# Minibinder substitutions against an HTH merR-type domain-containing protein

The target is an HTH merR-type domain-containing protein.

Target sequence: MTTGDVKKVTGLTERTIRYYSELNLITPKRNNIGQIHLSRKDLLDLIKILNLKIVGKNFKFIGSLNLNELSIKDTSLQLDEMYNDLECVLISLNHLENSNDEDSILNALKLAHVVNDKYMMKRGYL

Starting binder sequence: MSERFREFNTAWLEQLREIERYLEQILAIARSEGASEEEIERIRRLLRHVRKLIRFAEEERRRAERQ

Modelled complex:
């Protein structure tokens, strides 16, 4: 697939694809007219990268991994853990409407901050 | 305290929407690469969960704004 094909199908920009290439996370090749082509391996590695980005891994951590040793299934299973953690936060926040005591509010905020920091929420990097 | 909750919920809702965008991109790539029906359904299940959480967070935001 060209970068134009990828953008048409996925919305991923050529700038983003080049950024991942500059980090050596993918290795797309140029064709005879200078168009960037993503192989099947590059597209599968993009899925692994996106799965890890969703669960809050930064590019330094992702760049330290051997993506060839990770399966797509391994990276997608981490999404299930994230879903459960996010659901716990939403349940905790919803509970505040039925209990306004200070300890419940502080505990809900503390849980929400821990989950937010864990999973990609770049706002509030400490 | 309600101000801290309102601020957190707004930021968190925006991050949930970012997760949704990434999952939509993953789903599109997986379909174009001929991923198995099992893998496609796993991605769709995660999208449904994230969208459910977005809906819940949007309702909490609207409720907080009415106060």

All structures and binding outcomes described here come from computation, not from experiment.

## 1. Glutamine 15 to alanine, glutamate 18 to glycine

The binder with glutamine 15 changed to alanine and glutamate 18 to glycine is predicted to bind about as avidly as the starting design, which remains the parent sequence. Neither can be placed reliably on the target, so contacts offer no explanation.

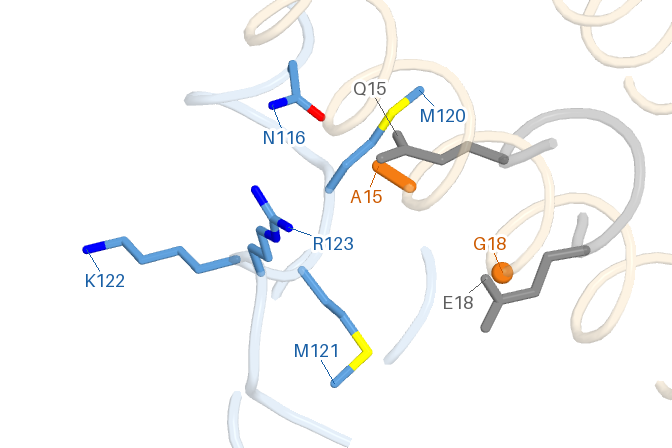
Binder Ala15 and Gly18 near target Asn116, Met120 and Arg123, with old side chains in gray, new ones in orange and target residues in blue. Each close-up shows one of several predicted models, with close polar atoms joined by dashes; the text follows the consensus of the predictions, so the two can differ.

## 2. Tryptophan 12 to aspartate, glutamine 25 to alanine

Changing tryptophan 12 to aspartate and glutamine 25 to alanine gives a worse predicted binder than the parent sequence, and both first-helix substitutions are dropped. Trading a large aromatic ring for a charge may remove useful hydrophobic surface, but neither complex is dependably modelled and the two effects cannot be separated.

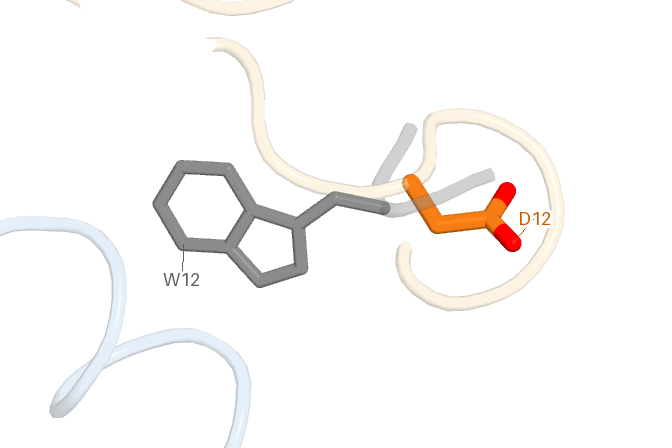
Binder tryptophan 12 to aspartate, with the old binder overlaid on the new pose and no target residue close enough to draw.

## 3. Glutamate 14 to aspartate

The predicted interaction is essentially unaffected by changing glutamate 14 to aspartate. The mutant has a defined placement, with Asp14 on its first helix forming a salt bridge to target Arg123. This pairing brings no evident advantage, and the parent sequence stands.

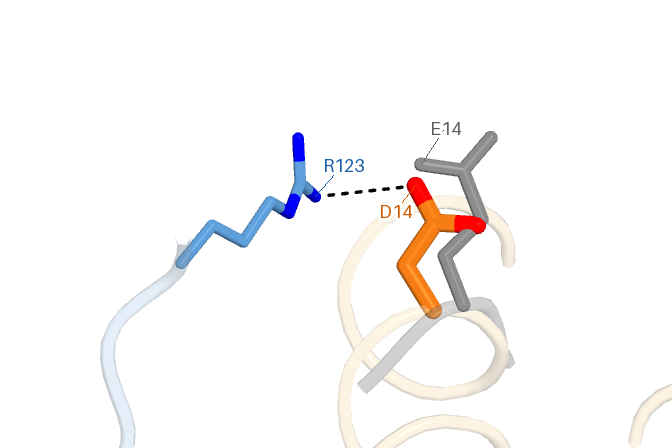
Binder glutamate 14 to aspartate beside target Arg123, with the old binder overlaid on the new pose.

## 4. Alanine 30 to phenylalanine

Assessed against the target, the alanine 30 to phenylalanine mutant is predicted to bind far more strongly than the parent sequence. The previously uncertain complex becomes well defined, with Phe30, late in the binder's first helix, resting against target Ile47. The ring probably covers a hydrophobic patch beyond alanine's reach. This mutant becomes the parent sequence.

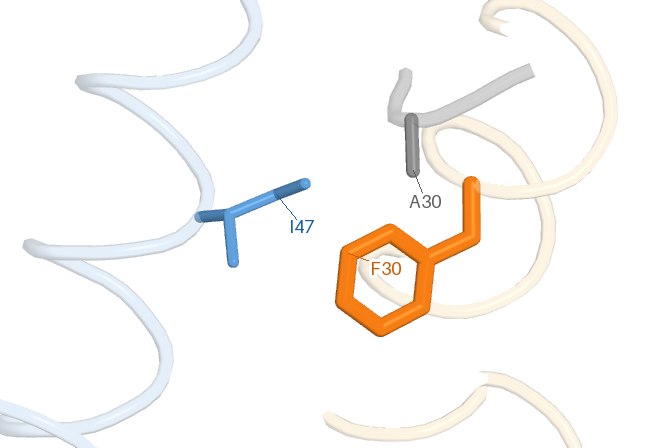
Binder alanine 30 to phenylalanine beside target Ile47.

## 5. Phenylalanine 56 to leucine

Once phenylalanine 56 is changed to leucine, predicted binding becomes far weaker. In the parent sequence, Phe56 on the second helix lies against target Leu93, whereas the mutant has no reliable placement. Leucine is also hydrophobic, which suggests that the ring's size or shape matters. The binder keeps Phe56.

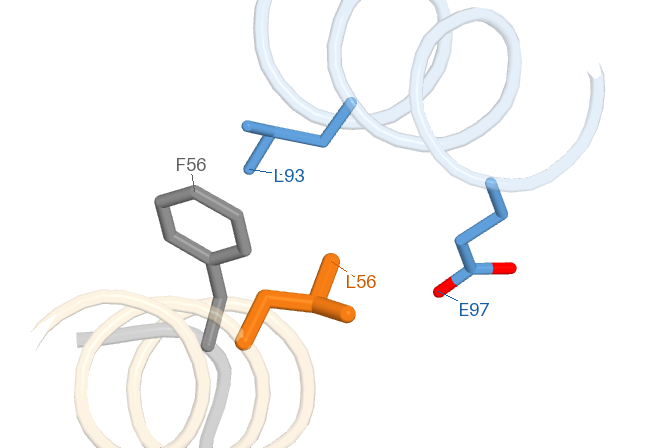
Binder phenylalanine 56 to leucine near target Leu93 and Glu97.

## 6. Arginine 45 to aspartate

Arginine 45 to aspartate is a regression in predicted binding and is not retained. Arg45, on the binder's second helix, forms a salt bridge with target Asp80 and leans on target Tyr83. Aspartate loses the bridge and only grazes the tyrosine, plausibly because it is too short and shares the charge of the former partner.

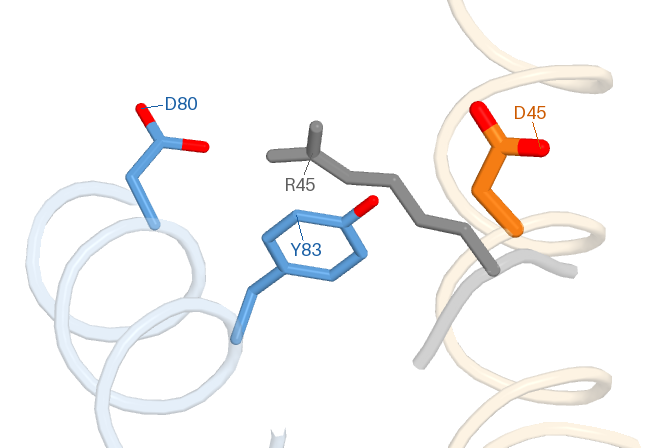
Binder arginine 45 to aspartate near target Asp80 and Tyr83.

## 7. Isoleucine 26 to arginine

The binder with isoleucine 26 changed to arginine is expected to bind far less avidly than the parent sequence, which is kept. Ile26, on the binder's first helix, contacts target Leu50 and Asn51. With arginine the binding mode becomes uncertain, probably because a long, charged side chain fits poorly against this largely nonpolar surface.

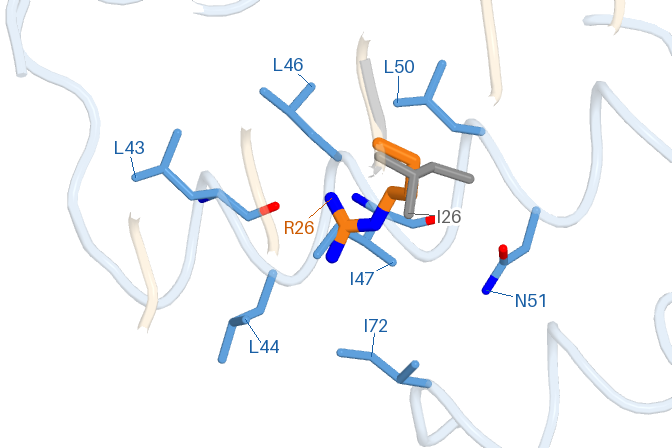
Binder isoleucine 26 to arginine, overlaid on the parent pose near target Ile47, Leu50 and Asn51.

## 8. Histidine 49 to lysine

The histidine 49 to lysine mutant is a far worse predicted binder than the parent sequence and is discarded. His49, midway along the binder's second helix, touches target Tyr83, Leu86, Glu87 and Leu90. Lysine gains a salt bridge to target Glu87 but loses target Leu86, and binder Gln15, Ile29 and Leu46 also lose contacts. The charge pair apparently cannot repay the lost packing.

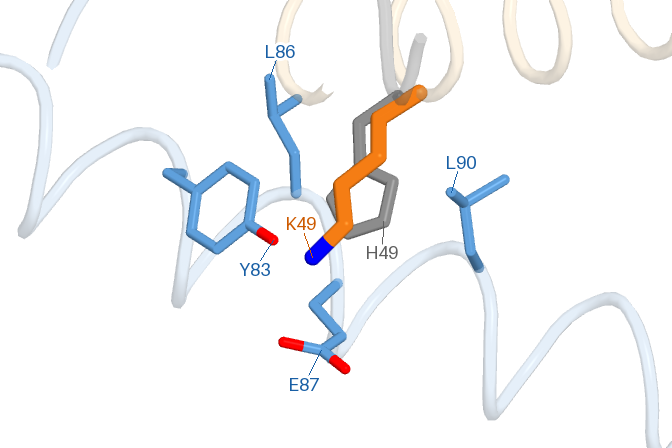
Binder histidine 49 to lysine among target Tyr83, Leu86, Glu87 and Leu90.

## 9. Glutamate 18 to serine, phenylalanine 30 to isoleucine

With glutamate 18 changed to serine and phenylalanine 30 to isoleucine, the predicted interaction suffers greatly. Binder Ser18 loses the salt bridge to target Arg123, while binder Ile30 still meets target Ile47 with a smaller side chain. Binder Phe8, Trp12 and Gln15 also shed contacts. Either substitution could be responsible, and neither is kept.

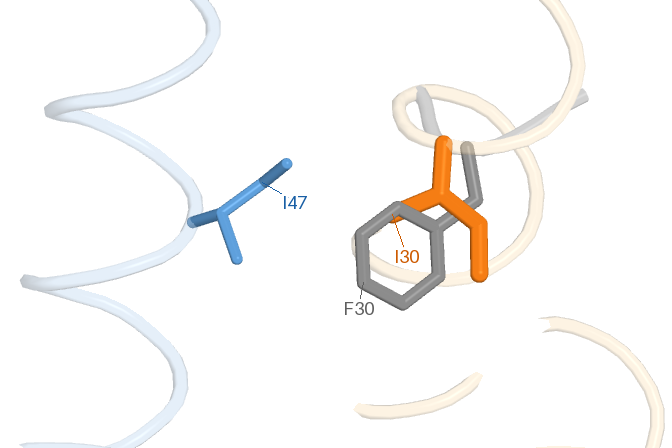
Binder phenylalanine 30 to isoleucine beside target Ile47.

## 10. Glutamine 25 to alanine, histidine 49 to leucine

The mutant combining glutamine 25 to alanine with histidine 49 to leucine is computed to bind more strongly than the parent sequence. Binder Ala25 keeps target Thr10 but gives up target Leu12. Binder Leu49 retains histidine's partners, target Tyr83, Leu86, Glu87 and Leu90, and may suit this mostly hydrophobic group better.

Elsewhere, binder Ile26 gains packing against target Ile47, and binder Arg42 against target Ser76 and Leu79. Neither substitution can be credited alone, and both pass into the new parent sequence.

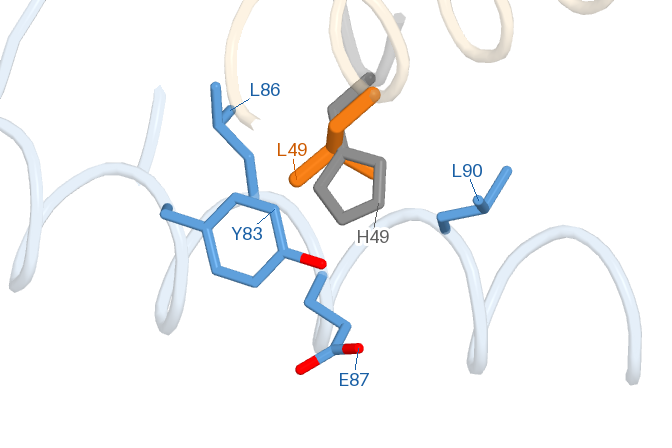
Binder histidine 49 to leucine among target Tyr83, Leu86, Glu87 and Leu90.

## 11. Isoleucine 19 to glutamate

Once isoleucine 19 is changed to glutamate, modelled binding becomes weaker. This first-helix position exchanges packing against target Met120 for a hydrogen bond to target Tyr83, while binder Arg42 loses contacts with target Ser76, Leu79 and Asp80. Placing a charge in nonpolar surroundings likely costs more than the bond returns. The binder keeps Ile19.

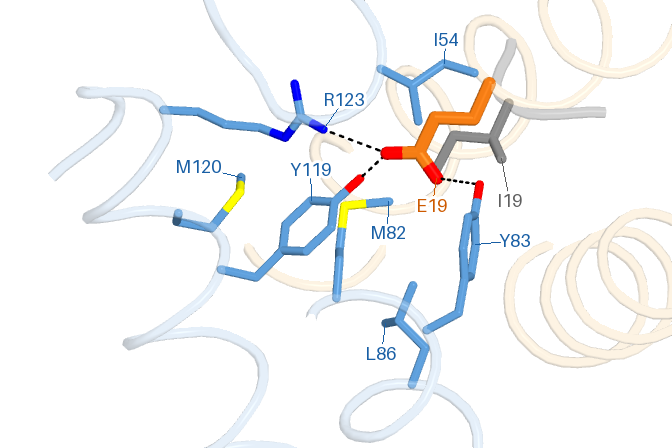
Binder isoleucine 19 to glutamate near target Ile54, Met82, Tyr83 and Met120.

## 12. Isoleucine 19 to valine

Isoleucine 19 to valine registers no appreciable change in predicted binding, and the parent sequence stays. Binder Val19 no longer reaches target Met120 and only brushes target Ile54 and Met82. The lost contact therefore seems dispensable as long as the side chain remains nonpolar.

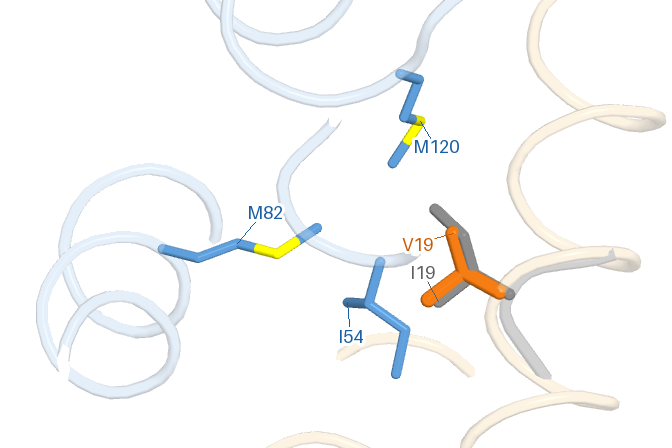
Binder isoleucine 19 to valine near target Ile54, Met82 and Met120.

## 13. Alanine 25 to serine, leucine 49 to arginine

The binder with alanine 25 changed to serine and leucine 49 to arginine is expected to bind far less avidly and is set aside. In the parent sequence these positions meet target Thr10 and the patch around target Leu86, respectively, but the mutant cannot be positioned with confidence. A charge on that hydrophobic patch is a plausible cause, although serine may contribute.

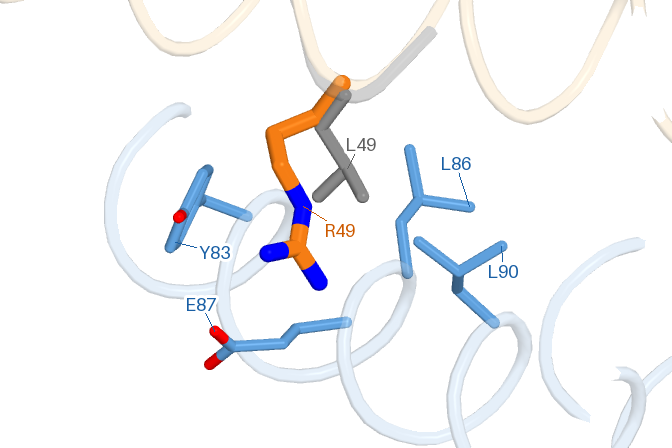
Binder leucine 49 to arginine, overlaid on the parent pose among target Tyr83, Leu86, Glu87 and Leu90.

## 14. Leucine 49 to lysine

The leucine 49 to lysine mutant is a far worse predicted binder than the parent sequence, which is retained. Lysine again pairs with target Glu87, while contact with target Leu86 and Leu90 disappears. Together with mutant 8, this suggests that covering the leucines matters more than matching the nearby charge.

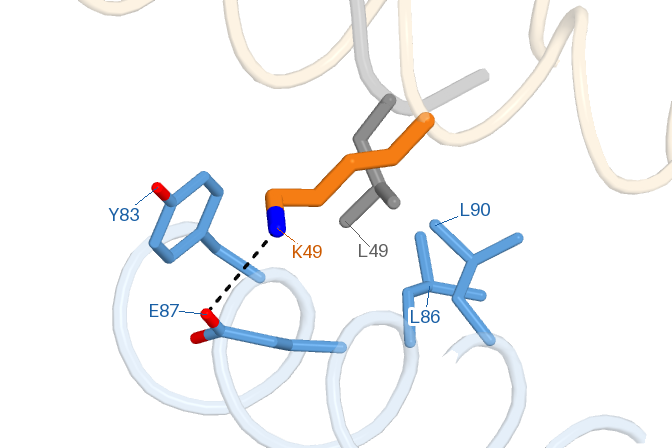
Binder leucine 49 to lysine near target Tyr83, Leu86, Glu87 and Leu90.

## 15. Arginine 45 to serine, leucine 53 to methionine

When arginine 45 is changed to serine and leucine 53 to methionine, the modelled interaction suffers, and neither substitution is kept. Met53, on the binder's second helix, adds target Val89 to existing contacts with target Leu86 and Leu90. Binder Ser45, however, loses the bridge to target Asp80 and scarcely reaches target Tyr83. That loss echoes mutant 6, though its effect is not isolated here.

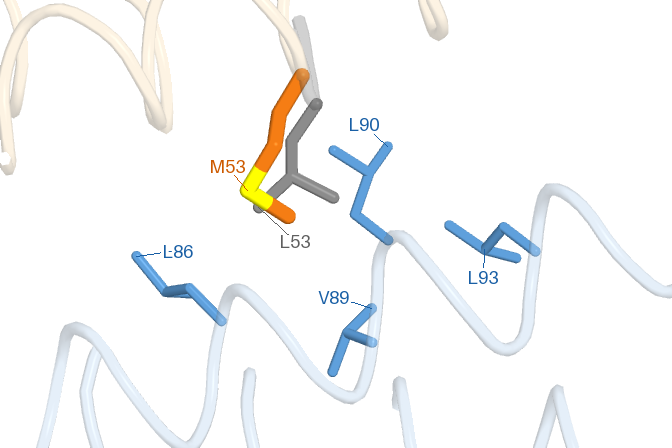
Binder leucine 53 to methionine near target Leu86, Val89, Leu90 and Leu93.

## 16. Glutamate 33 to methionine, leucine 46 to tyrosine

The mutant combining glutamate 33 to methionine with leucine 46 to tyrosine is computed to bind less strongly than the parent sequence and is not adopted. Met33, on the binder's first helix, keeps the backbone hydrogen bond to target Arg40 and adds target Leu44, but forfeits the salt bridge to that arginine. Tyr46, on its second helix, gains a hydrogen bond to target Asp80, while binder Ile26 and Arg42 lose packing. The missing charge, the added bulk or both may outweigh the gains.

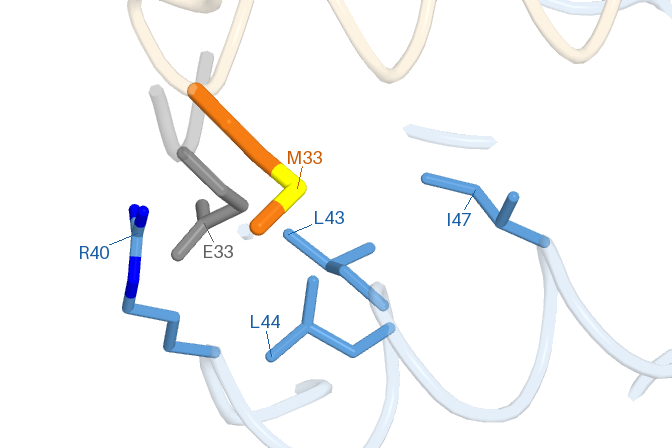
Binder glutamate 33 to methionine near target Arg40, Leu43, Leu44 and Ile47.

## Final design and target preferences

Mutant 10 is the best design overall and is predicted to bind far more strongly than the start. It carries glutamine 25 to alanine, alanine 30 to phenylalanine and histidine 49 to leucine.

Final binder sequence: MSERFREFNTAWLEQLREIERYLEAILAIFRSEGASEEEIERIRRLLRLVRKLIRFAEEERRRAERQ

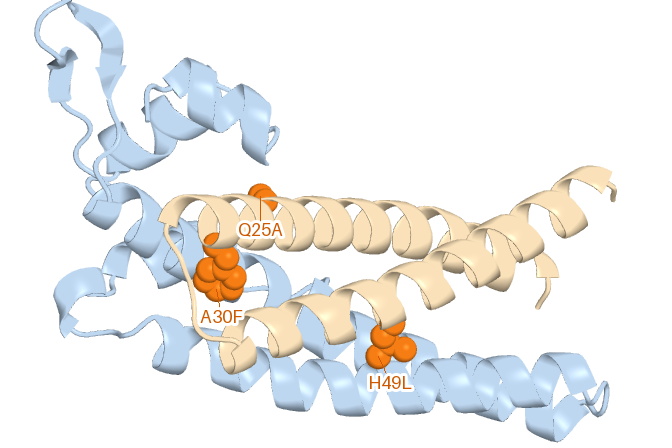
The final complex, with the target in pale blue, the binder in pale orange and side chains that differ from the start as orange spheres.

The predictions favor a broad hydrophobic face across both binder helices. On the first, they favor an aromatic ring at position 30 against target Ile47, isoleucine at 26 against target Ile47 and Leu50, and isoleucine or valine at 19. On the second, they favor leucine at 49 against target Leu86 and Leu90, and phenylalanine at 56 against target Leu93. Binder Phe8, Trp12, Tyr22 and Ile29 extend this face in the model, although none is tested alone.

Among charged positions, the predictions favor binder Arg45 opposite target Asp80. Binder Glu18 and Glu33 pair with target Arg123 and Arg40, respectively, but their value is less certain because they change only in double mutants.

The predictions disfavor charged side chains at binder positions 19, 26 and 49, an acid at 45, and leucine in place of the ring at 56. On this target, a new salt bridge or hydrogen bond appears to be a poor trade when it costs hydrophobic packing.